Target: secondary thiamine-phosphate synthase enzyme.

Target sequence: MLTQIEFSLSQRNRGFHLITNEIERNLPSLPEAGILHLFIKHTSAALTLNENADPDVQSDMSKIFDQLVKEREPYYDHTLEGSDDMPAHAKSTIAGVSLSVPITRGRLNLGIWQGIYLCEFRNRGGNRQIVATIIS

Starting minibinder: SKVAEISAQYTEEEKKEKVRELMKAAKKDLATQSELGEVMIIAGGVDGFLVLLEELKAEATEEDDKAIYQKLIRLAKNQKDRFENLVNQ

Every structure and binding outcome here is computed rather than measured.

## Trial 1

Does L36M/L72W/N85E/L86W raise, lower or preserve the starting design's predicted binding?

Result: Lowers it, so the starting design remains the incumbent. Originally, binder L36 and L72 rest against target I112 and W113 respectively, N85 grazes target N21, and the L86 backbone hydrogen-bonds to target R107. The variant cannot be placed reliably on the target, and no single edit can be blamed.

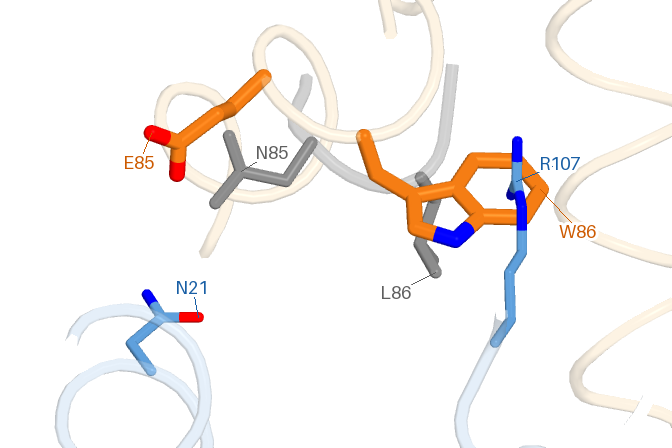
L86W/N85E overlaid on the earlier design's pose, with old side chains gray, new ones orange, and target N21 and R107 blue. Here and below, any dashes link polar atoms that lie close in one sampled model; some don't hold up in repeat predictions, and the text doesn't count them.

## Trial 2

Does N85S confer improved recognition of the target?

Result: No; predicted recognition is unaffected, and the incumbent stays. On binder helix 5, asparagine only brushes target N21, and serine only brushes N21 and E24. Neither short polar side chain seems to contribute much.

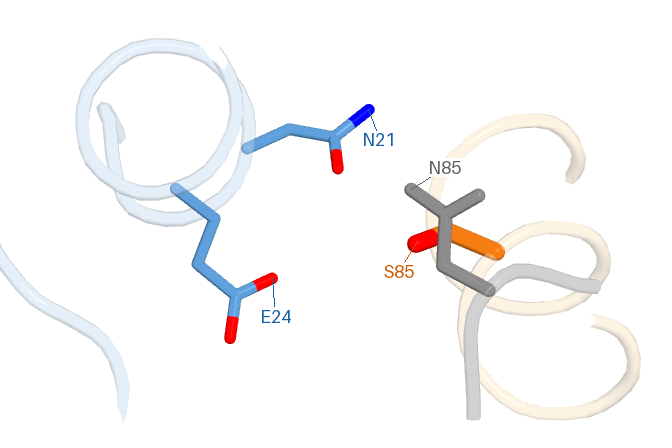
N85S with target N21 and E24.

## Trial 3

Is N78K an upgrade?

Result: No, more of a predicted sidegrade, and it is not kept. Neither residue at this helix 5 position makes a lasting contact with the target, so the added charge apparently finds no partner.

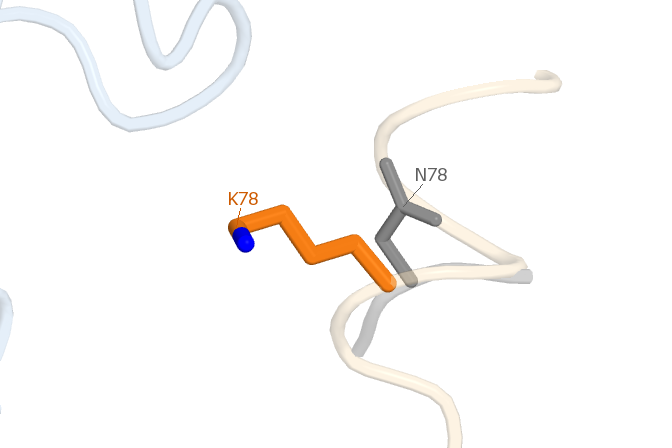
N78K, with no target residue near enough to draw.

## Trial 4

Is the D81E variant a weaker or stronger partner for the target?

Result: Apparently neither, as modelled, so the incumbent stands. Aspartate on helix 5 skims target N21, while the longer glutamate forms a salt bridge with target R25. The cost of drawing both charges away from water may offset their attraction.

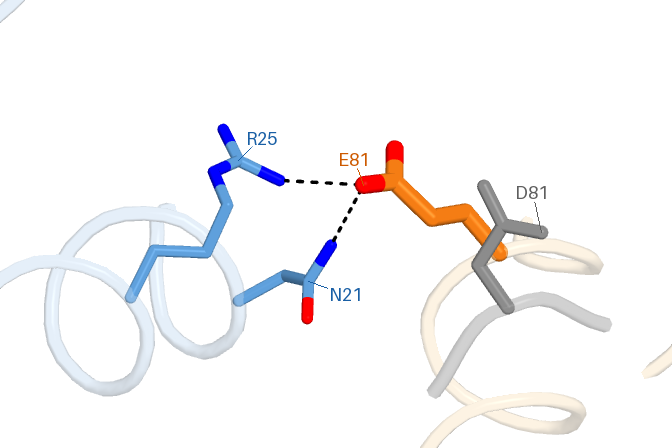
D81E with target N21 and R25.

## Trial 5

Does the L72F variant bind more tightly or more loosely than the incumbent?

Result: More loosely, by prediction, and it is dropped. Binder L72, on helix 5, lies against target W113; with phenylalanine, no dependable binding arrangement emerges. Both side chains are hydrophobic, so the rigid ring may simply be too bulky.

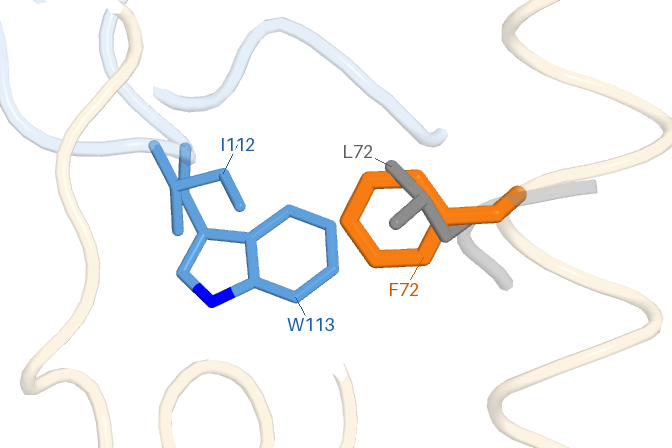
L72F with target I112 and W113.

## Trial 6

Does L36F raise, lower or preserve predicted binding?

Result: Lowers it, so binder L36 stays. This helix 3 leucine makes a nonpolar contact with target I112, whereas the variant's placement is uncertain. As at binder position 72, the space may suit leucine better than an aromatic ring.

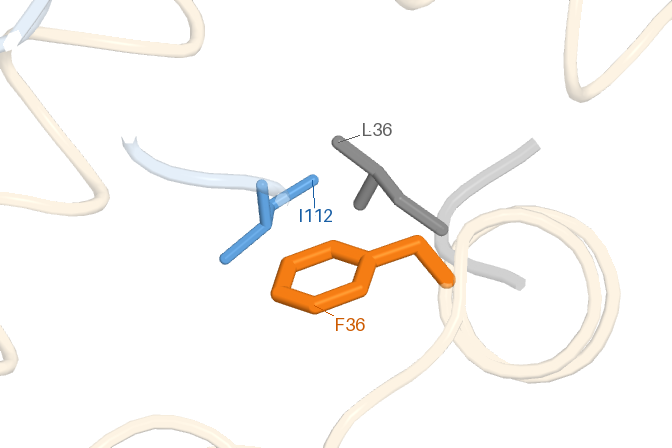
L36F with target I112.

## Trial 7

Does Q33L confer improved recognition of the target?

Result: No, predicted recognition worsens, and the edit is discarded. Binder Q33, on helix 3, pairs backbone to backbone with target L110, touches L110 and I112, and hydrogen-bonds to the target backbone at G111 and Q114. The variant has no trustworthy pose, but a greasy side chain plausibly sits poorly among these polar backbone groups.

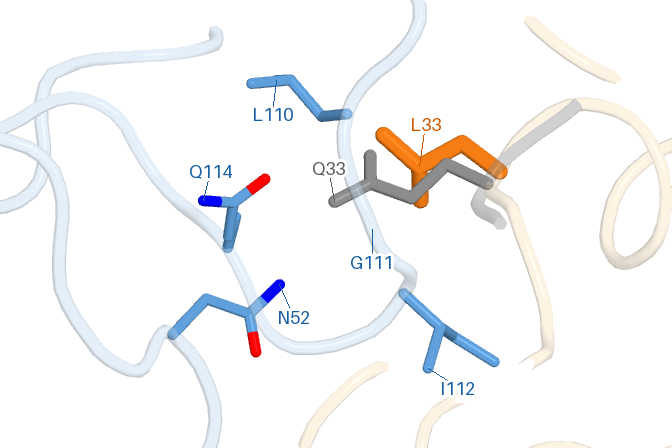
Q33L with target N52, L110, G111, I112 and Q114.

## Trial 8

Is L75K an upgrade?

Result: No, a computed sidegrade that leaves the incumbent in place. Leucine on helix 5 contacts target N52, A53 and W113. Lysine touches target A53 and I112 and hydrogen-bonds to N52 and the I112 backbone, while binder Q89 loses its packing against target R107. Gains and losses appear to cancel.

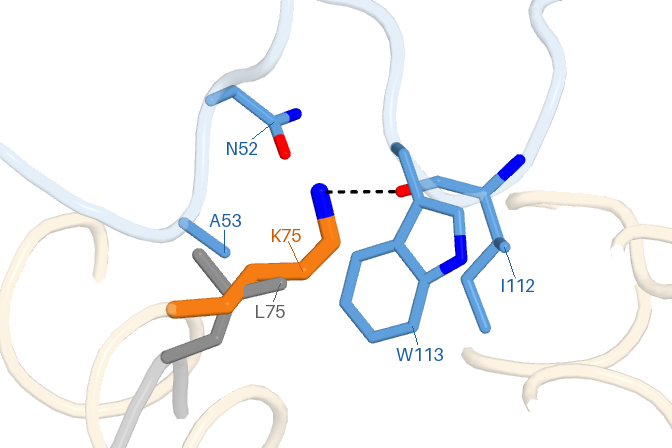
L75K with target N52, A53, I112 and W113.

## Trial 9

Is the Q79N variant a weaker or stronger partner for the target?

Result: Far stronger in the prediction, and it becomes the incumbent. Both amides hydrogen-bond to the backbone of target N52, but asparagine is one carbon shorter. Binder L75 now also meets target I112, N78 hydrogen-bonds to the backbone of target A53, and R82 leans on target E24, although Q89 stops packing against target R107. The shorter link may seat helix 5 closer to the target.

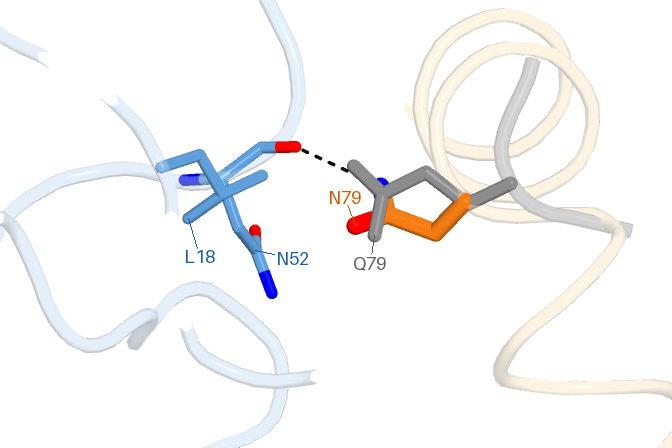
Q79N with target L18 and N52.

## Trial 10

Does the N85R variant bind more tightly or more loosely than the incumbent?

Result: More tightly, as computed, and the edit is carried forward. Where asparagine hardly reaches target N21, arginine hydrogen-bonds to it, forms a salt bridge with target E24 and lies along target R25. These gains seem to outweigh repulsion between the two arginines.

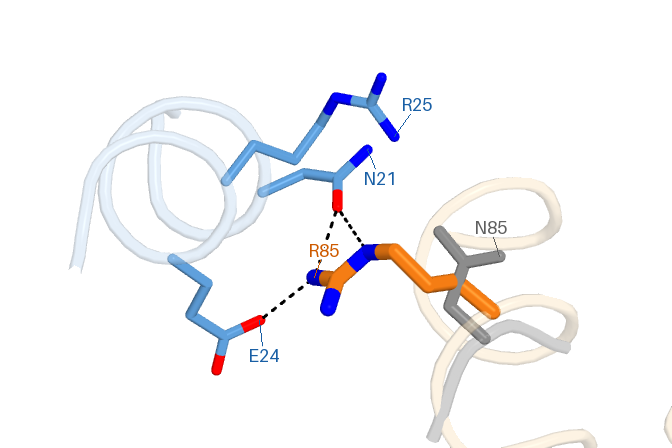
N85R with target N21, E24 and R25.

## Trial 11

Does E38D raise, lower or preserve predicted binding?

Result: Preserves it, and the incumbent is unchanged. The edit shortens a helix 3 side chain while keeping its charge, and neither acid engages the target consistently in this design.

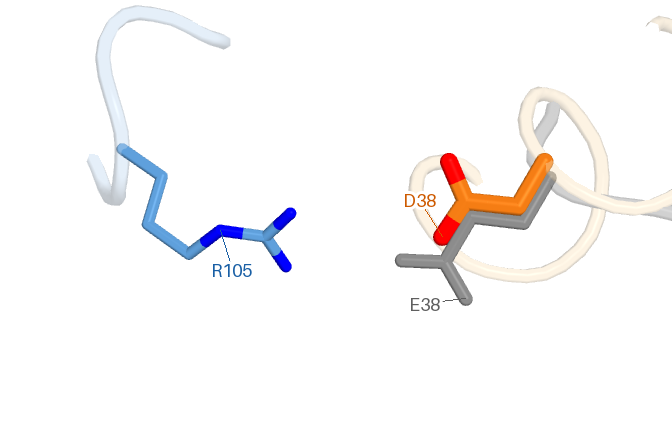
E38D with target R105.

## Trial 12

Does R74L/D81E confer improved recognition of the target?

Result: Yes, predicted recognition improves, and both helix 5 edits are kept. Binder position 74 trades a salt bridge with target D54 for a light touch on target A53. Binder E81 pairs with target R25, and L86 gains packing against target R107. The neutral showing of D81E alone points toward R74L, but that trial uses an earlier incumbent, so the credit remains uncertain.

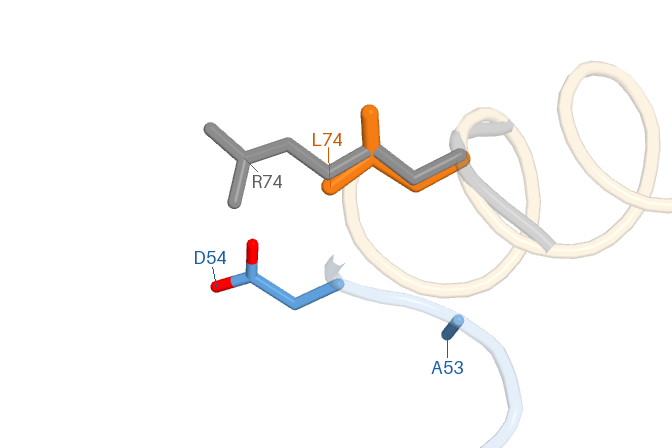
R74L with target A53 and D54.

## Trial 13

Is E38D/M40A an upgrade?

Result: No, a predicted sidegrade, and neither edit is adopted. Neither helix 3 position holds a stable target contact before or after. Elsewhere, the binder's A26 backbone gains a hydrogen bond to target W113, while binder L75, R85 and Q89 lose contacts with target I112, R25 and R107 respectively, with little apparent net effect.

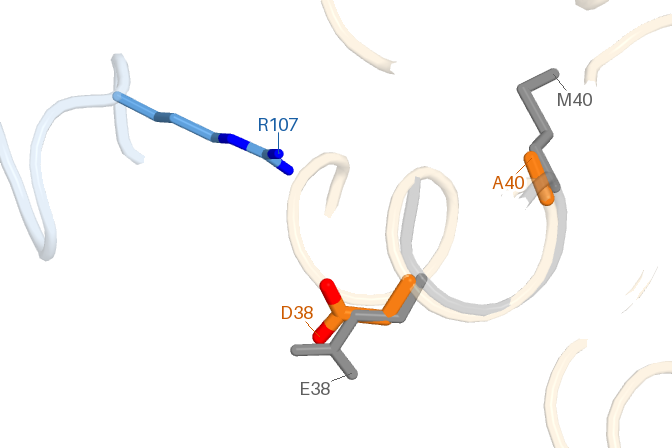
E38D/M40A with target R107.

## Trial 14

Is the A26P/Q33M variant a weaker or stronger partner for the target?

Result: Far weaker, by prediction, so the incumbent stays. Binder A26, on helix 2, nestles against target I112 and W113, and Q33 bonds to the same target loop. The variant yields no reliable pose. Proline could distort the helix, and methionine could share leucine's mismatch at position 33, but their effects cannot be separated.

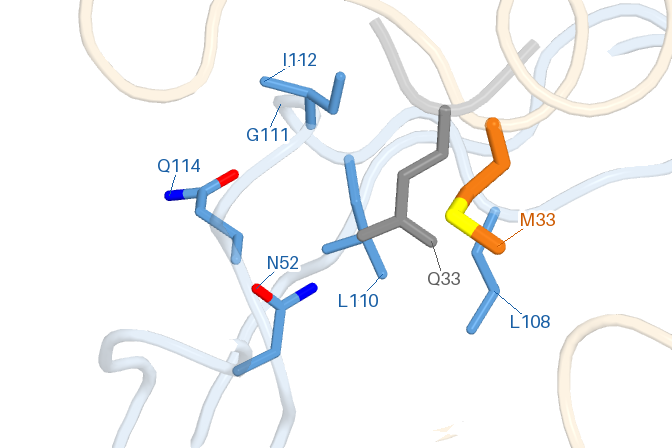
Q33M overlaid on the earlier design's pose, with target N52, L108, L110, G111, I112 and Q114.

## Trial 15

Does the G37V/E38D/L75A/R82Y variant bind more tightly or more loosely than the incumbent?

Result: More tightly, as modelled, and all four edits enter the incumbent. On helix 3, two previously unengaged positions meet target R107, V37 by packing and D38 by a salt bridge. On helix 5, A75 retains only leucine's contact with target A53. Binder Y82 gives up arginine's salt bridge with target E24, lies across target T20, N21 and E24, and hydrogen-bonds through its own backbone to N21.

Elsewhere, binder S34 shifts its hydrogen bonding from target R105 to R107, L86 lets go of target R107, and L72 gains contact with target I112. Helix 3's new hold on R107 may explain the gain, but no edit is isolated.

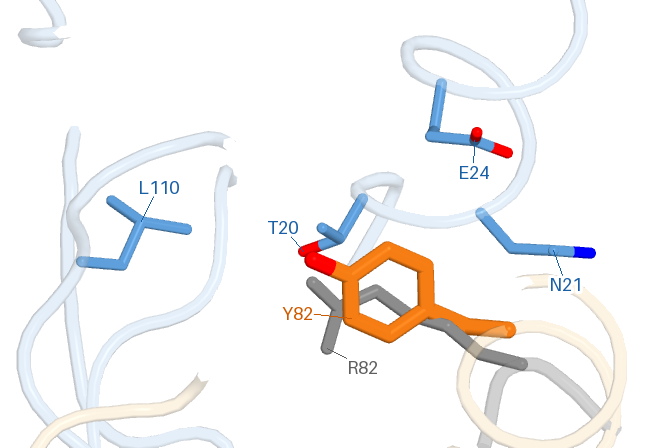
R82Y with target T20, N21, E24 and L110.

## Trial 16

Does K71I raise, lower or preserve predicted binding?

Result: Lowers it, so binder K71 stays. This helix 5 lysine runs along target E51, A53 and W113 and forms a salt bridge with E51. Isoleucine keeps only the W113 contact, and binder A26 and L72 slip off target I112. The site probably needs both reach and positive charge.

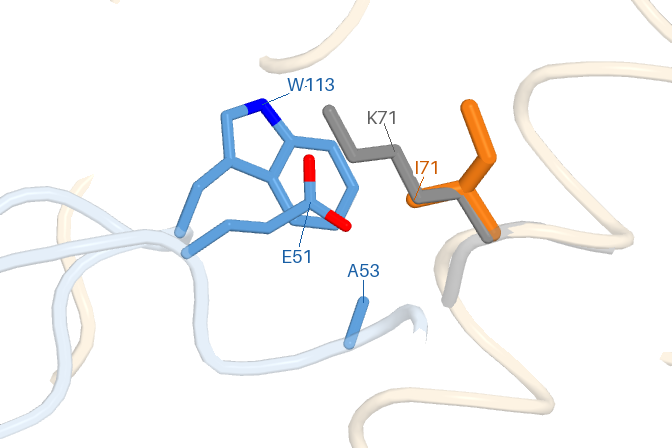
K71I with target E51, A53 and W113.

## Trial 17

Does Q33S confer improved recognition of the target?

Result: No; predicted recognition is about the same, and binder Q33 remains. Serine keeps the backbone pairing and packing with target L110 but loses contact with target G111, I112 and Q114. Binder D38 gains a salt bridge with target R105, which may compensate. Glutamine's side-chain bonds thus look dispensable, suggesting that leucine's problem is its nonpolar bulk.

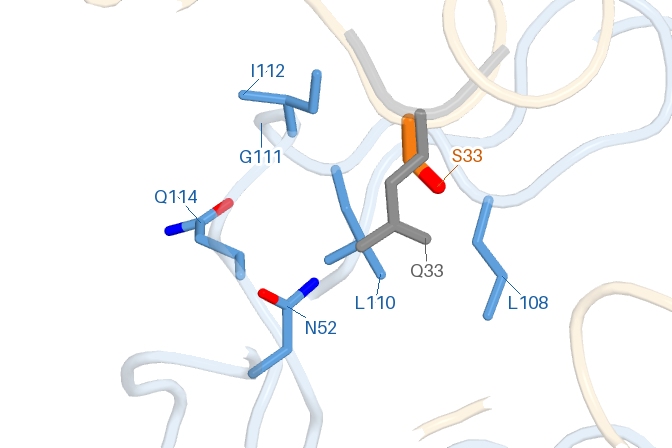
Q33S with target N52, L108, L110, G111, I112 and Q114.

## Trial 18

Is K24E an upgrade?

Result: No, a computed sidegrade, and it is not retained. Neither residue at this helix 2 position steadily touches the target, which probably explains why reversing the charge is tolerated. A salt bridge gained between binder E81 and target R25 brings no evident benefit.

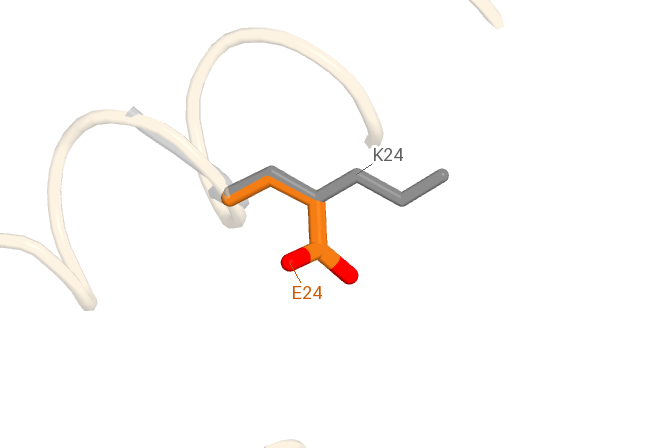
K24E, with no target residue near enough to draw.

## Trial 19

Is the R85M variant a weaker or stronger partner for the target?

Result: Weaker, the prediction suggests, so binder R85 stays. Methionine rests on target E24 but loses arginine's salt bridge to it, its hydrogen bonds to target N21 and its packing against target R25. Binder A26, E81 and L86 also lose contacts with target W113, N21 and E24 respectively. Length without a charged, hydrogen-bonding tip appears insufficient.

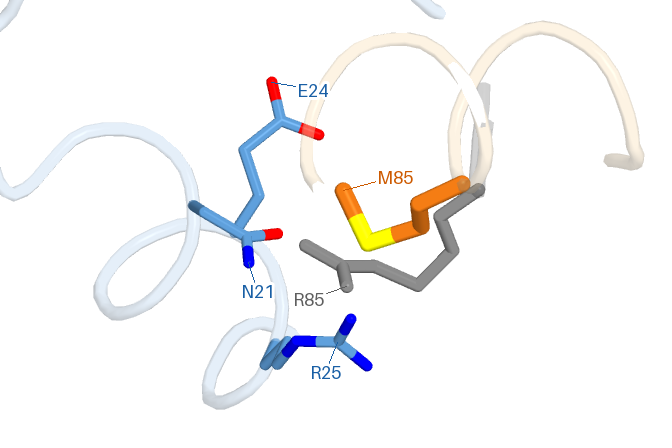
R85M with target N21, E24 and R25.

## The resulting design

The overall best comes from trial 15. It carries G37V/E38D/R74L/L75A/Q79N/D81E/R82Y/N85R and is predicted to bind far better than the starting design, with a confidently modelled interface.

Final sequence: SKVAEISAQYTEEEKKEKVRELMKAAKKDLATQSELVDVMIIAGGVDGFLVLLEELKAEATEEDDKAIYQKLILAAKNNKEYFERLVNQ

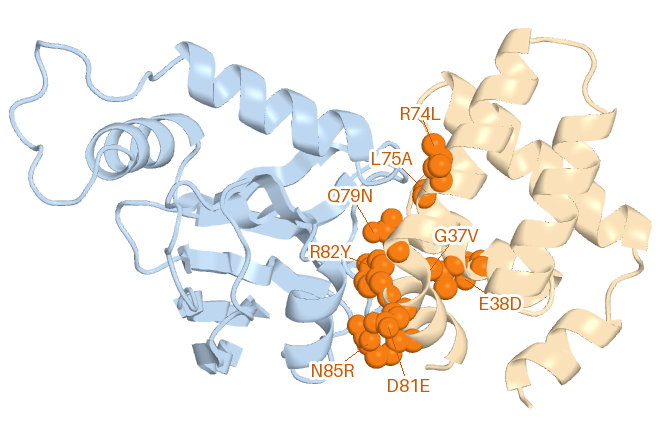
The whole final complex, with the target pale blue, the binder pale orange and side chains that differ from the start as orange spheres.

## What this target wants

Around target I112 and W113, the predictions favor compact aliphatic side chains: binder A26, L36 and L72. Binder A31 and Q33 pair backbone to backbone with the same loop, and position 33 suits a polar residue, either glutamine or serine.

Along helix 5, the predictions favor lysine at 71 for target E51, the shorter amide of asparagine at 79 for the target N52 backbone, and arginine at 85 for target N21 and E24. Q79N gives the largest predicted gain, while position 75 appears tolerant. Binder V37 and D38 beside target R107, along with L74, A75, E81 and Y82, are supported only in combinations.

The predictions argue against phenylalanine at binder position 36 or 72, nonpolar bulk at 33, hydrophobic replacements for K71 or R85, and possibly proline at 26. An extra salt bridge alone does not ensure better predicted binding, and edits that make no lasting target contact change little.